# A minibinder at the strand edge of a DUF5615 domain

The target was a DUF5615 domain-containing protein from Geodermatophilaceae: MKLLLDEMIGPRVAQELRSRGFDAIAVAERADFRAVPDDAVLDLARVDGRVVVTVNVGDFVRLHQRSLTEGRQHSGIVMVTGQAFPQNRGFIGALVTALTAAAETSSLPGPGEIVYLRSASD

The starting design was a 90-residue minibinder: EEEEEERLEERAQRLLDIIYEAFEEFSDRTNKQLRINYEFLKALDRLLKEAPSMSLEEFLEELEPEIRKHFEDGEEMVALLREKLAEEEE

Predicted complex (target, then binder):
């Protein structure tokens, strides 16, 4: 399982996922990804076979739709909503737990798919 | 003509946004992880391209069977979609 976390999800989520044995990188960790627009981030993830994890749901819905129209199949997108994952002191732990559970139950998206992730504790 | 075509593209974009808002709200309200598979997404893409030439009801008559086909909770999702669209008309 290979993940790319968008810039709004700080590097600590990626660091924690890596400590659990997952191949995760965050845009925020990479200088070569900084100031890169979201459509380039999605394309980089596609080329590298990474599932994108994003809190910027609206932008990625539009980017996904354009990618489909242009015949470019992404490697999967995980939508992380503020309702399911409020950005409070528990955000990092909750998101790491949910992504881990989804990976272990084969619930992460396949190529071209979108998944709206839910909290594991609800 | 260019201005009209631009407004029709904005309508399709607004429909896209509302559809995904309904899917998001369904997942949030039910606490169910929602997987949207590639076959449904292709059908939605085709329908959105045709949306400017359809009435809203004609569009929904084409979209709702696709939702029912691809989602176990399709009837609940359709009901929520129609609720969101009614709010938009106000």
């Amino acid at each position: 399982m290979k993940l790319l976390l968008d810039e709004m999800i700080g590097p600590r989520v990626a660091q924690e996922l890596r400590s659990r044995g997952f191949d995760a990188i965050a845009v925020a960790e990479r200088a070569d990804f900084r100031a890169v627009p979201d459509d380039a981030v999605l394309d980089l993830a596609r080329v590298d076979g990474r599932v994108v994890v994003t809190v910027n749901v609206g932008d990625f819905v539009r980017l996904h739709q354009r990618s489909l129209t242009e015949g470019r199949q992404h490697s999967g997108i995980v939508m992380v909503t503020g309702q399911a994952f409020p950005q409070n002191r528990g955000f990092i732990g909750a998101l790491v737990t949910a992504l881990t559970a989804a990976a272990e139950t084969s619930s992460l998206p396949g190529p071209g798919e979108i998944v709206y992730l839910r909290s594991a504790s609800d | 003509e260019e201005e009209e075509e631009e407004r029709l593209e904005e309508r399709a974009q607004r429909l896209l946004d509302i559809i995904y808002e309904a899917f998001e709200e369904f997942s949030d309200r039910t606490n169910k992880q929602l997987r949207i598979n590639y076959e449904f997404l292709k059908a939605l893409d085709r329908l959105l391209k045709e949306a400017p030439s359809m009435s809203l009801e004609e569009f929904l008559e084409e979209l709702e069977p696709e939702i029912r086909k691809h989602f176990e909770d399709g009837e609940e999702m359709v009901a929520l979609l129609r609720e969101k669209l009614a709010e938009e008309e106000e």

The site centred on the target strand from E113 to Y116. Binder L34 and I36 paired with it through backbone hydrogen bonds, while binder R35 reached target E113 and the loop from S106 to L108. The binder's first helix lay across target V61, R62, T81 and Y116, and its second helix met target H64, Q65, L68 and T69.

Binding was never measured: all structures and outcomes here came from computational prediction.

## The paired strand and its flanks

Trial 1 made the swaps L34Y and R35Q in the binder's strand, and the design ranked far worse than the start. L34 had rested against target Y116, and R35 had formed a salt bridge with target E113 and hydrogen bonds to the loop backbone. The variant could not be placed reliably on the target, so the cause remained unclear.

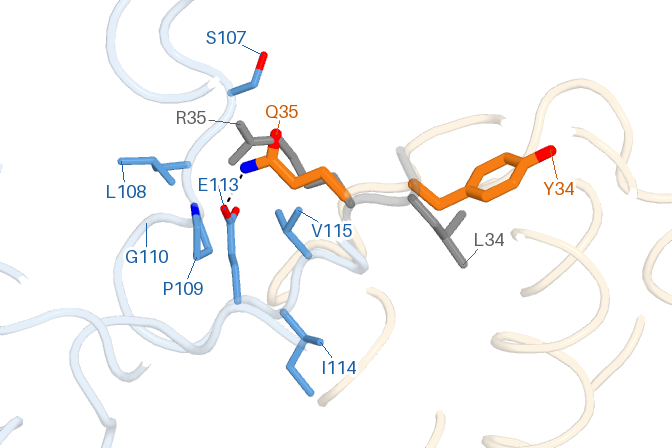
Binder swaps R35Q and L34Y near target S107, L108, E113 and V115, with old side chains gray, new ones orange and target residues blue. Here and below, any dashes link polar atoms that lie close in one sampled model; the description keeps to bonds found in a majority of the models.

Trial 2 combined K32I, in the loop before the strand, with D45H in the second helix. The modelled interaction got stronger. Position 32 only grazed target Y116 and R118 in either form. H45 gave up aspartate's hydrogen bonds to target Q65 and T69 and lay against L68 and T69, where a ring may suit the nonpolar surface better than a carboxylate. Binder Q33 also moved its hydrogen bond from the backbone of target S107 to that of R118. Neither swap could be credited alone, and both were carried forward in the best design so far.

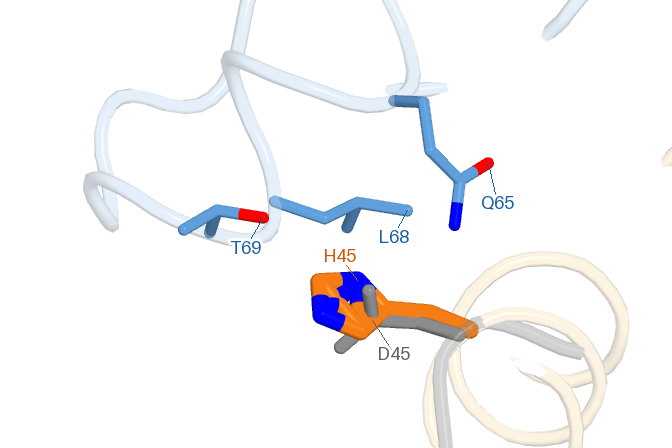
Binder swap D45H beside target Q65, L68 and T69.

In trial 3, E24M in the first helix and I32W in the loop were predicted to diminish binding greatly. M24 kept glutamate's contacts with target T81 and Y116, while the bulky W32 merely brushed R118. Binder Q33 lost its hold on target L117 and the R118 backbone, suggesting that the loop had been displaced.

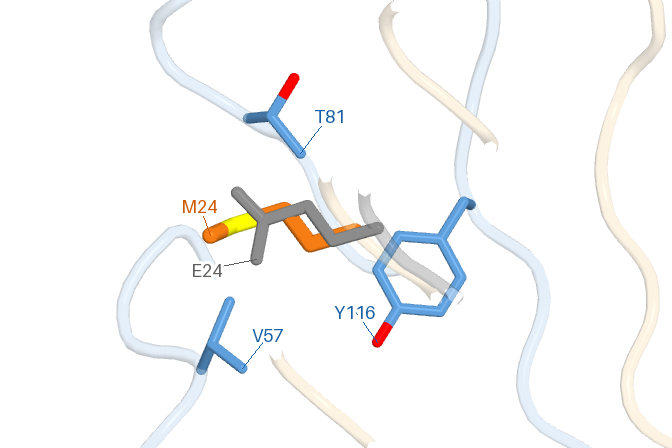
Binder swap E24M with target V57, T81 and Y116.

Trial 4 introduced R35V and Y38F, and the modelled interaction became much weaker. In the second helix, F38 preserved tyrosine's contacts with target L68, Q73 and G112. V35 touched only target V115, reaching neither the loop nor E113, so valine's short reach seemed the likelier cause.

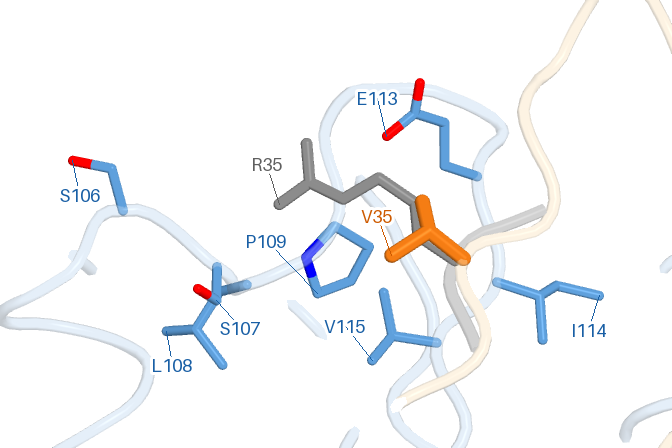
Binder swap R35V beside the target's S106–P109 loop, E113 and V115.

## The helices around target V61 and L68

Trial 5 paired Y20W in the first helix with N37Y just after the strand. It ranked far worse. W20 extended from target V61 to I114 and Y116, and Y37 settled against E113, but binder R35 let go of target S107. The larger rings may have disturbed neighbouring interactions even while adding their own.

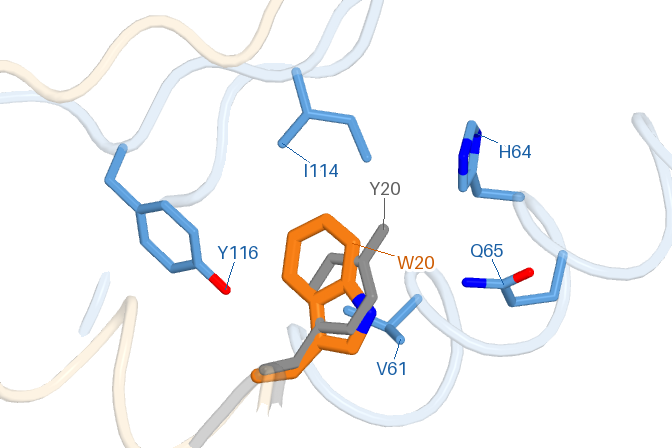
Binder swap Y20W among target V61, H64, I114 and Y116.

With Y20I and L48R, trial 6 made the modelled interaction much weaker. I20 still met target V61, whereas R48, in the second helix, lost leucine's light touch on Q65. The hydrogen bond from binder Q33 to target R118 also disappeared. Losing the aromatic ring or putting a charge in place of leucine might have been responsible, but the contacts did not settle it.

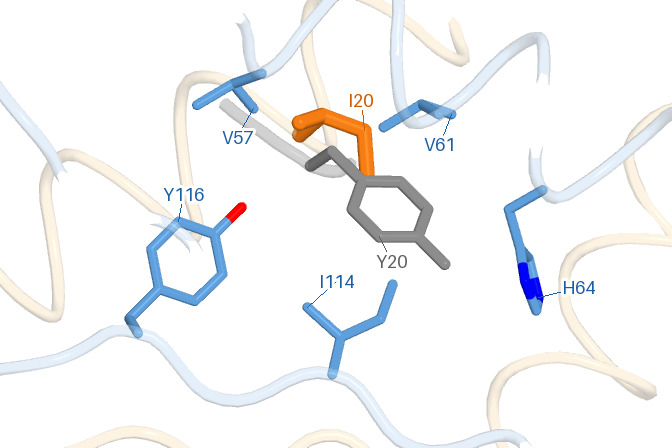
Binder swap Y20I with target V57, V61, H64 and I114.

The swaps of trial 7, Y20E and H45A, were predicted to diminish binding sharply. E20 stayed against target V61, placing a charge beside a nonpolar side chain. A45 left target T69 and scarcely reached L68. Each swap removed a ring from the interface, and either could have been costly.

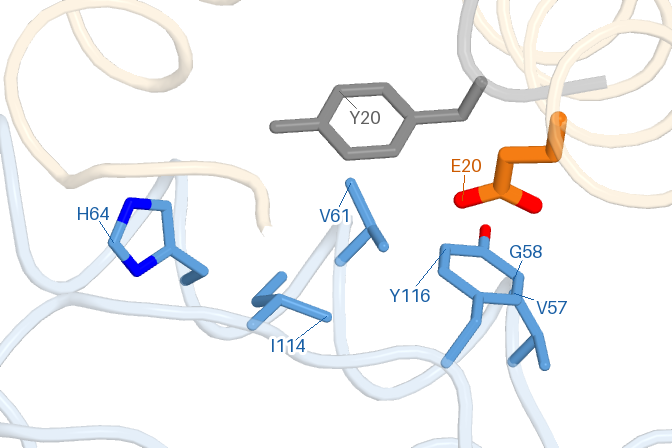
Binder swap Y20E near target V57, G58, V61 and H64.

Trial 8 shortened two side chains with I36V and Y38A, and the ranking stayed about level. V36 kept its backbone pairing with target I114 but lost the side-chain packing on I114 and Y116. A38 retained target G112 and released L68 and Q73. That packing appeared dispensable in this combination, though the swaps were not kept.

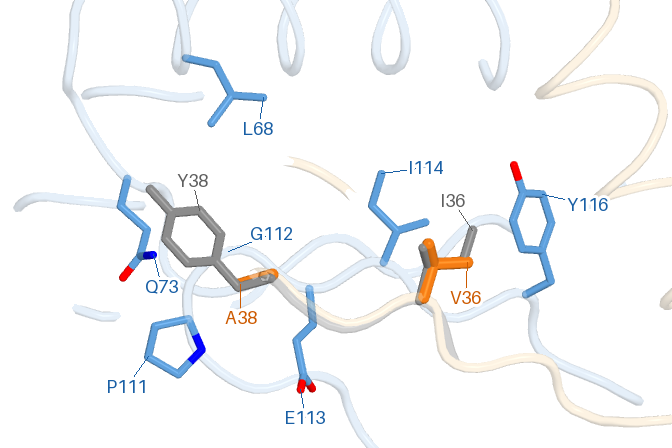
Binder swaps Y38A and I36V with target L68, Q73, G112, I114 and Y116.

Trial 9, E24D with I32R, ranked far worse than the best design so far. The shorter D24 still lay against target T81 and Y116, and R32 only skimmed R118. These small local changes explained little, but binder Q33 lost contact with target V115 and its hydrogen bond to R118, again suggesting a disturbed loop.

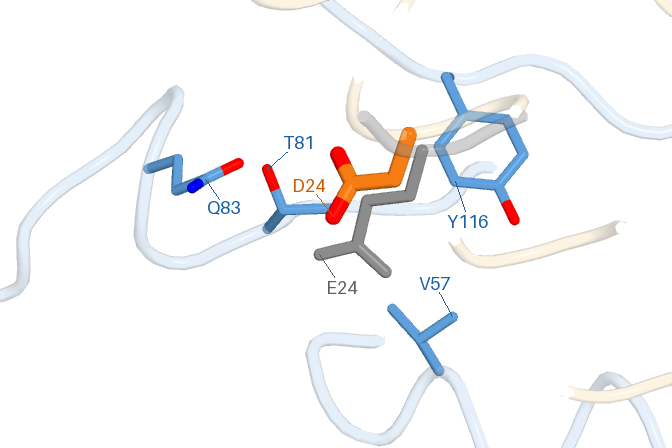
Binder swap E24D beside target T81, Q83 and Y116.

In trial 10, Q13P and Y38M left the modelled interaction much weaker. P13 lost a faint contact with target R62, and M38 lost L68 while keeping Q73 and G112. Because alanine had been tolerated at position 38, proline was the stronger suspect: it lacks the backbone hydrogen-bond donor that a helix needs and may have distorted the binder's first helix.

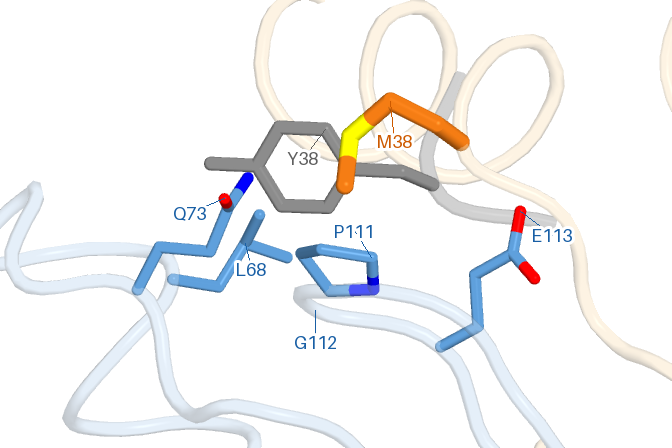
Binder swap Y38M near target L68, Q73 and G112.

## The strand beside target E113 and V115

Trial 11 placed L34F and R35W in the binder's strand and ranked far worse. F34 preserved the pairing and packing with target Y116. W35 lay on E113 and V115 and hydrogen-bonded to E113, but no longer engaged the target loop. Binder N31 and Q33 also lost their hydrogen bonds to target R118, perhaps because the added bulk shifted the segment before the strand.

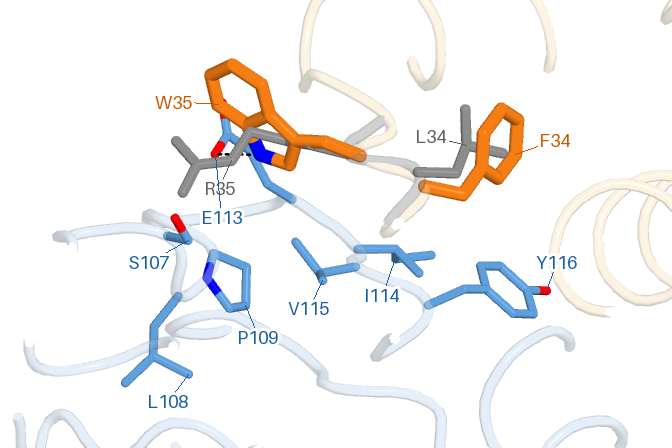
Binder swaps R35W and L34F along target E113, V115 and Y116.

Trial 12 tested R35M with I36Q, a pair predicted to diminish binding severely. No dependable bound arrangement emerged, so new contacts could not be read. Methionine lacks the groups with which R35 had bonded to the target loop, and glutamine brought a polar amide where I36 had met target I114 and Y116. Either might have mattered.

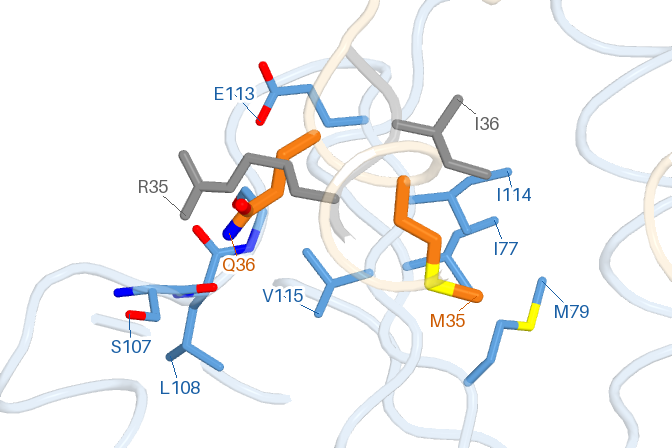
Binder swaps R35M and I36Q laid onto the earlier design's pose, near target I77, M79, E113 and I114.

After R35F and K42I in trial 13, the modelled interaction was essentially unchanged, and neither swap was retained. F35 exchanged arginine's salt bridge and hydrogen bonds for packing against target P109, E113 and V115, and binder Y38 gained a backbone hydrogen bond to E113. Position 42, in the second helix, remained at the fringe of target L68. A ring spanning the target's loop and strand could apparently stand in for arginine.

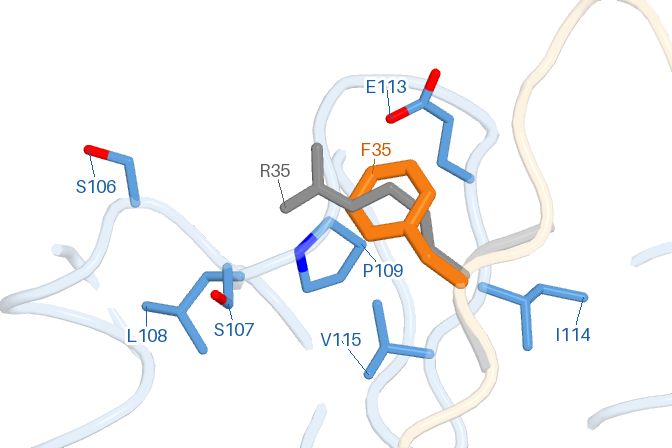
Binder swap R35F with target P109, E113 and V115.

## The flanks near target H64 and R118

Trial 14 combined E24K with L41I and ranked about the same, leaving the best design so far in place. Despite its reversed charge, K24 still rested on target T81 and Y116, suggesting that this contact relied on the side chain's carbon stem. In the second helix, I41 kept target H64 and E113 and traded I114 for L68.

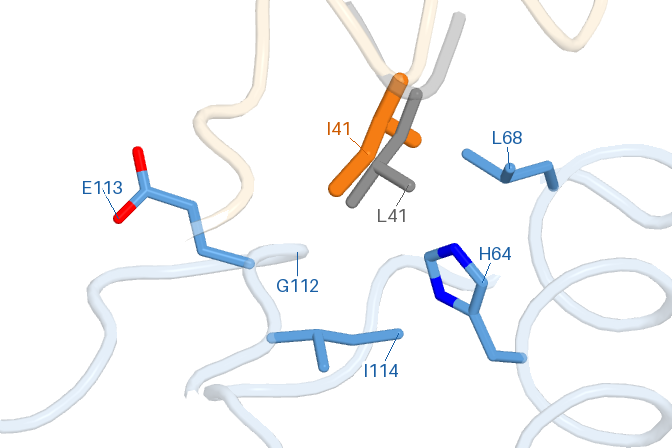
Binder swap L41I among target H64, L68, E113 and I114.

Trial 15 brought N31G and L41S, which together were predicted to boost binding. S41 replaced leucine's packing on target H64, E113 and I114 with a hydrogen bond to H64, whose ring can partner a hydroxyl. G31 gave up asparagine's hydrogen bond to target R118, while binder S27 gained one through its backbone, possibly because glycine let the loop relax. Their separate effects were unknown, and both swaps joined the best design so far.

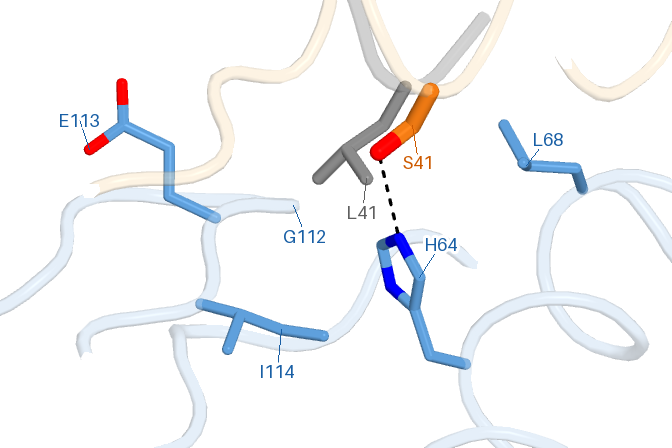
Binder swap L41S among target H64, L68, E113 and I114.

In trial 16, E24S and S27I in the first helix made the modelled interaction far weaker. S24 barely reached target T81 and Y116, where glutamate had packed. I27 leaned on Y116 and R118, but its backbone hydrogen bond to R118 was gone, as were binder D28's salt bridge and Q33's hydrogen bond to that residue. The new packing apparently could not offset these losses.

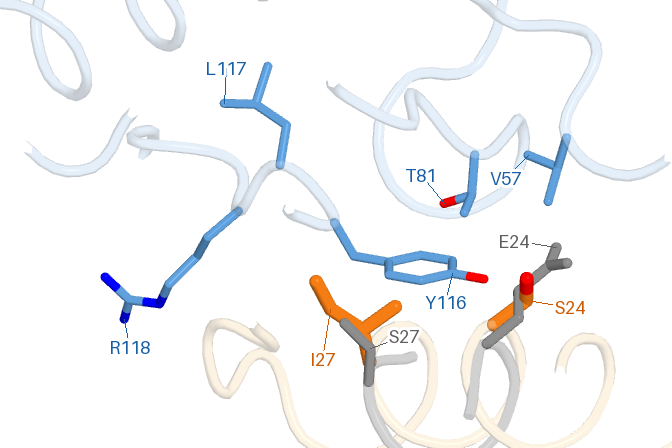
Binder swaps S27I and E24S near target T81, Y116 and R118.

Trial 17 made D17F and R35Y, with little change in predicted binding, and the pair was not carried forward. In the first helix, F17 replaced a salt bridge to target R62 with packing on G58, V61 and R62. Y35 lost the salt bridge to target E113 but still touched V115 and hydrogen-bonded to the S107 backbone. Aromatic packing may have compensated for the missing charge pairs.

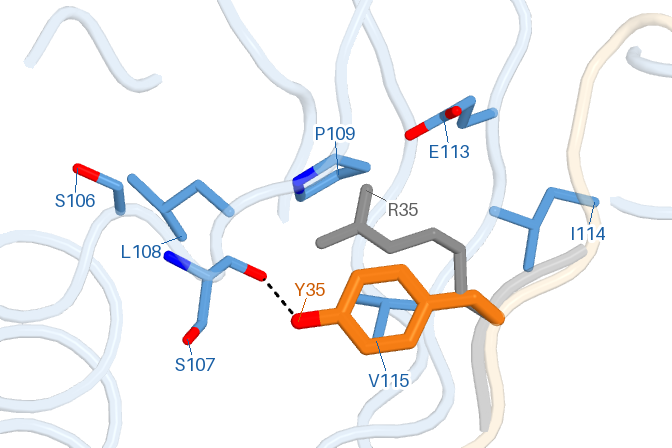
Binder swap R35Y beside target S107, E113 and V115.

Trial 18 joined Q33W to H45F, and the design ranked worse. F45 covered target L68 and T69 as histidine had. W33 reached target A102 and S107 but surrendered V115 and the hydrogen bond to the R118 backbone, making it the more plausible cause, although it was not tested alone.

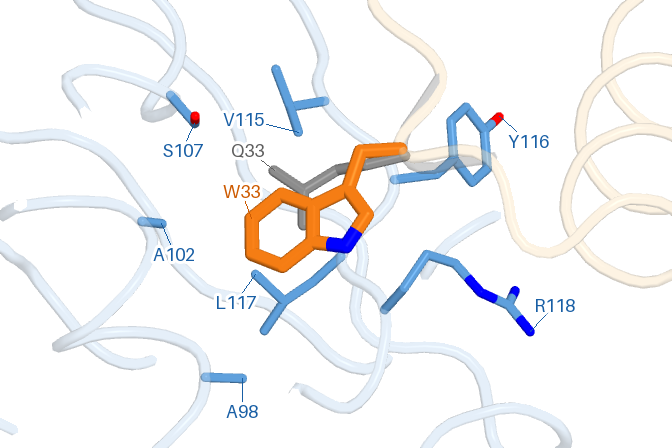
Binder swap Q33W with target A102, S107, L117 and R118.

## The interface as a whole

The overall best design came from trial 15. It carried N31G, K32I, L41S and D45H and ranked far better than the start.

Its sequence was: EEEEEERLEERAQRLLDIIYEAFEEFSDRTGIQLRINYEFSKALHRLLKEAPSMSLEEFLEELEPEIRKHFEDGEEMVALLREKLAEEEE

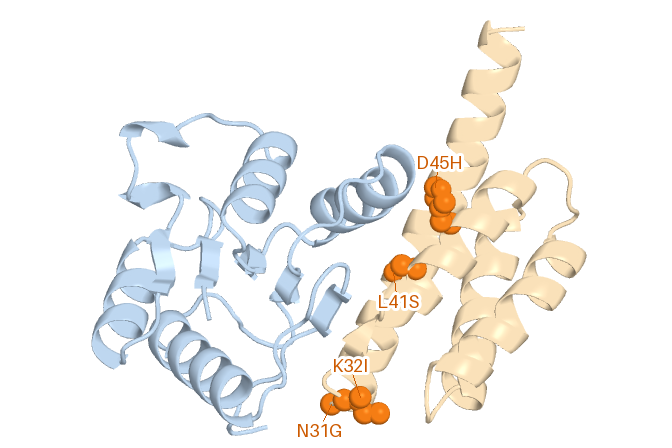
The final complex, with the target pale blue, the binder pale orange and side chains that differ from the start shown as orange spheres.

Because the swaps came in pairs, preferences at single positions remained inferences. The predictions favored a binder strand paired with target Y116 and I114 through positions 34 and 36, with leucine at the first and isoleucine or valine at the second. Position 35 did best when it spanned target V115 and the neighbouring loop, as arginine, phenylalanine and tyrosine did. Designs with valine, glutamine, methionine or tryptophan there ranked far worse.

Around target R118, the predictions favored polar links from binder S27, D28 and Q33, with G31 and I32 in the loop. Every variant that lost the Q33 hydrogen bond to R118 ranked worse. On the binder's helices, they favored tyrosine at 20 against target V61, a long polar side chain at 24 over T81 and Y116, serine at 41 beside H64, and histidine at 45 over L68 and T69. They argued against proline in the first helix, tryptophan or arginine at 32, and extra bulk gained at the expense of the hydrogen bonds to target R118.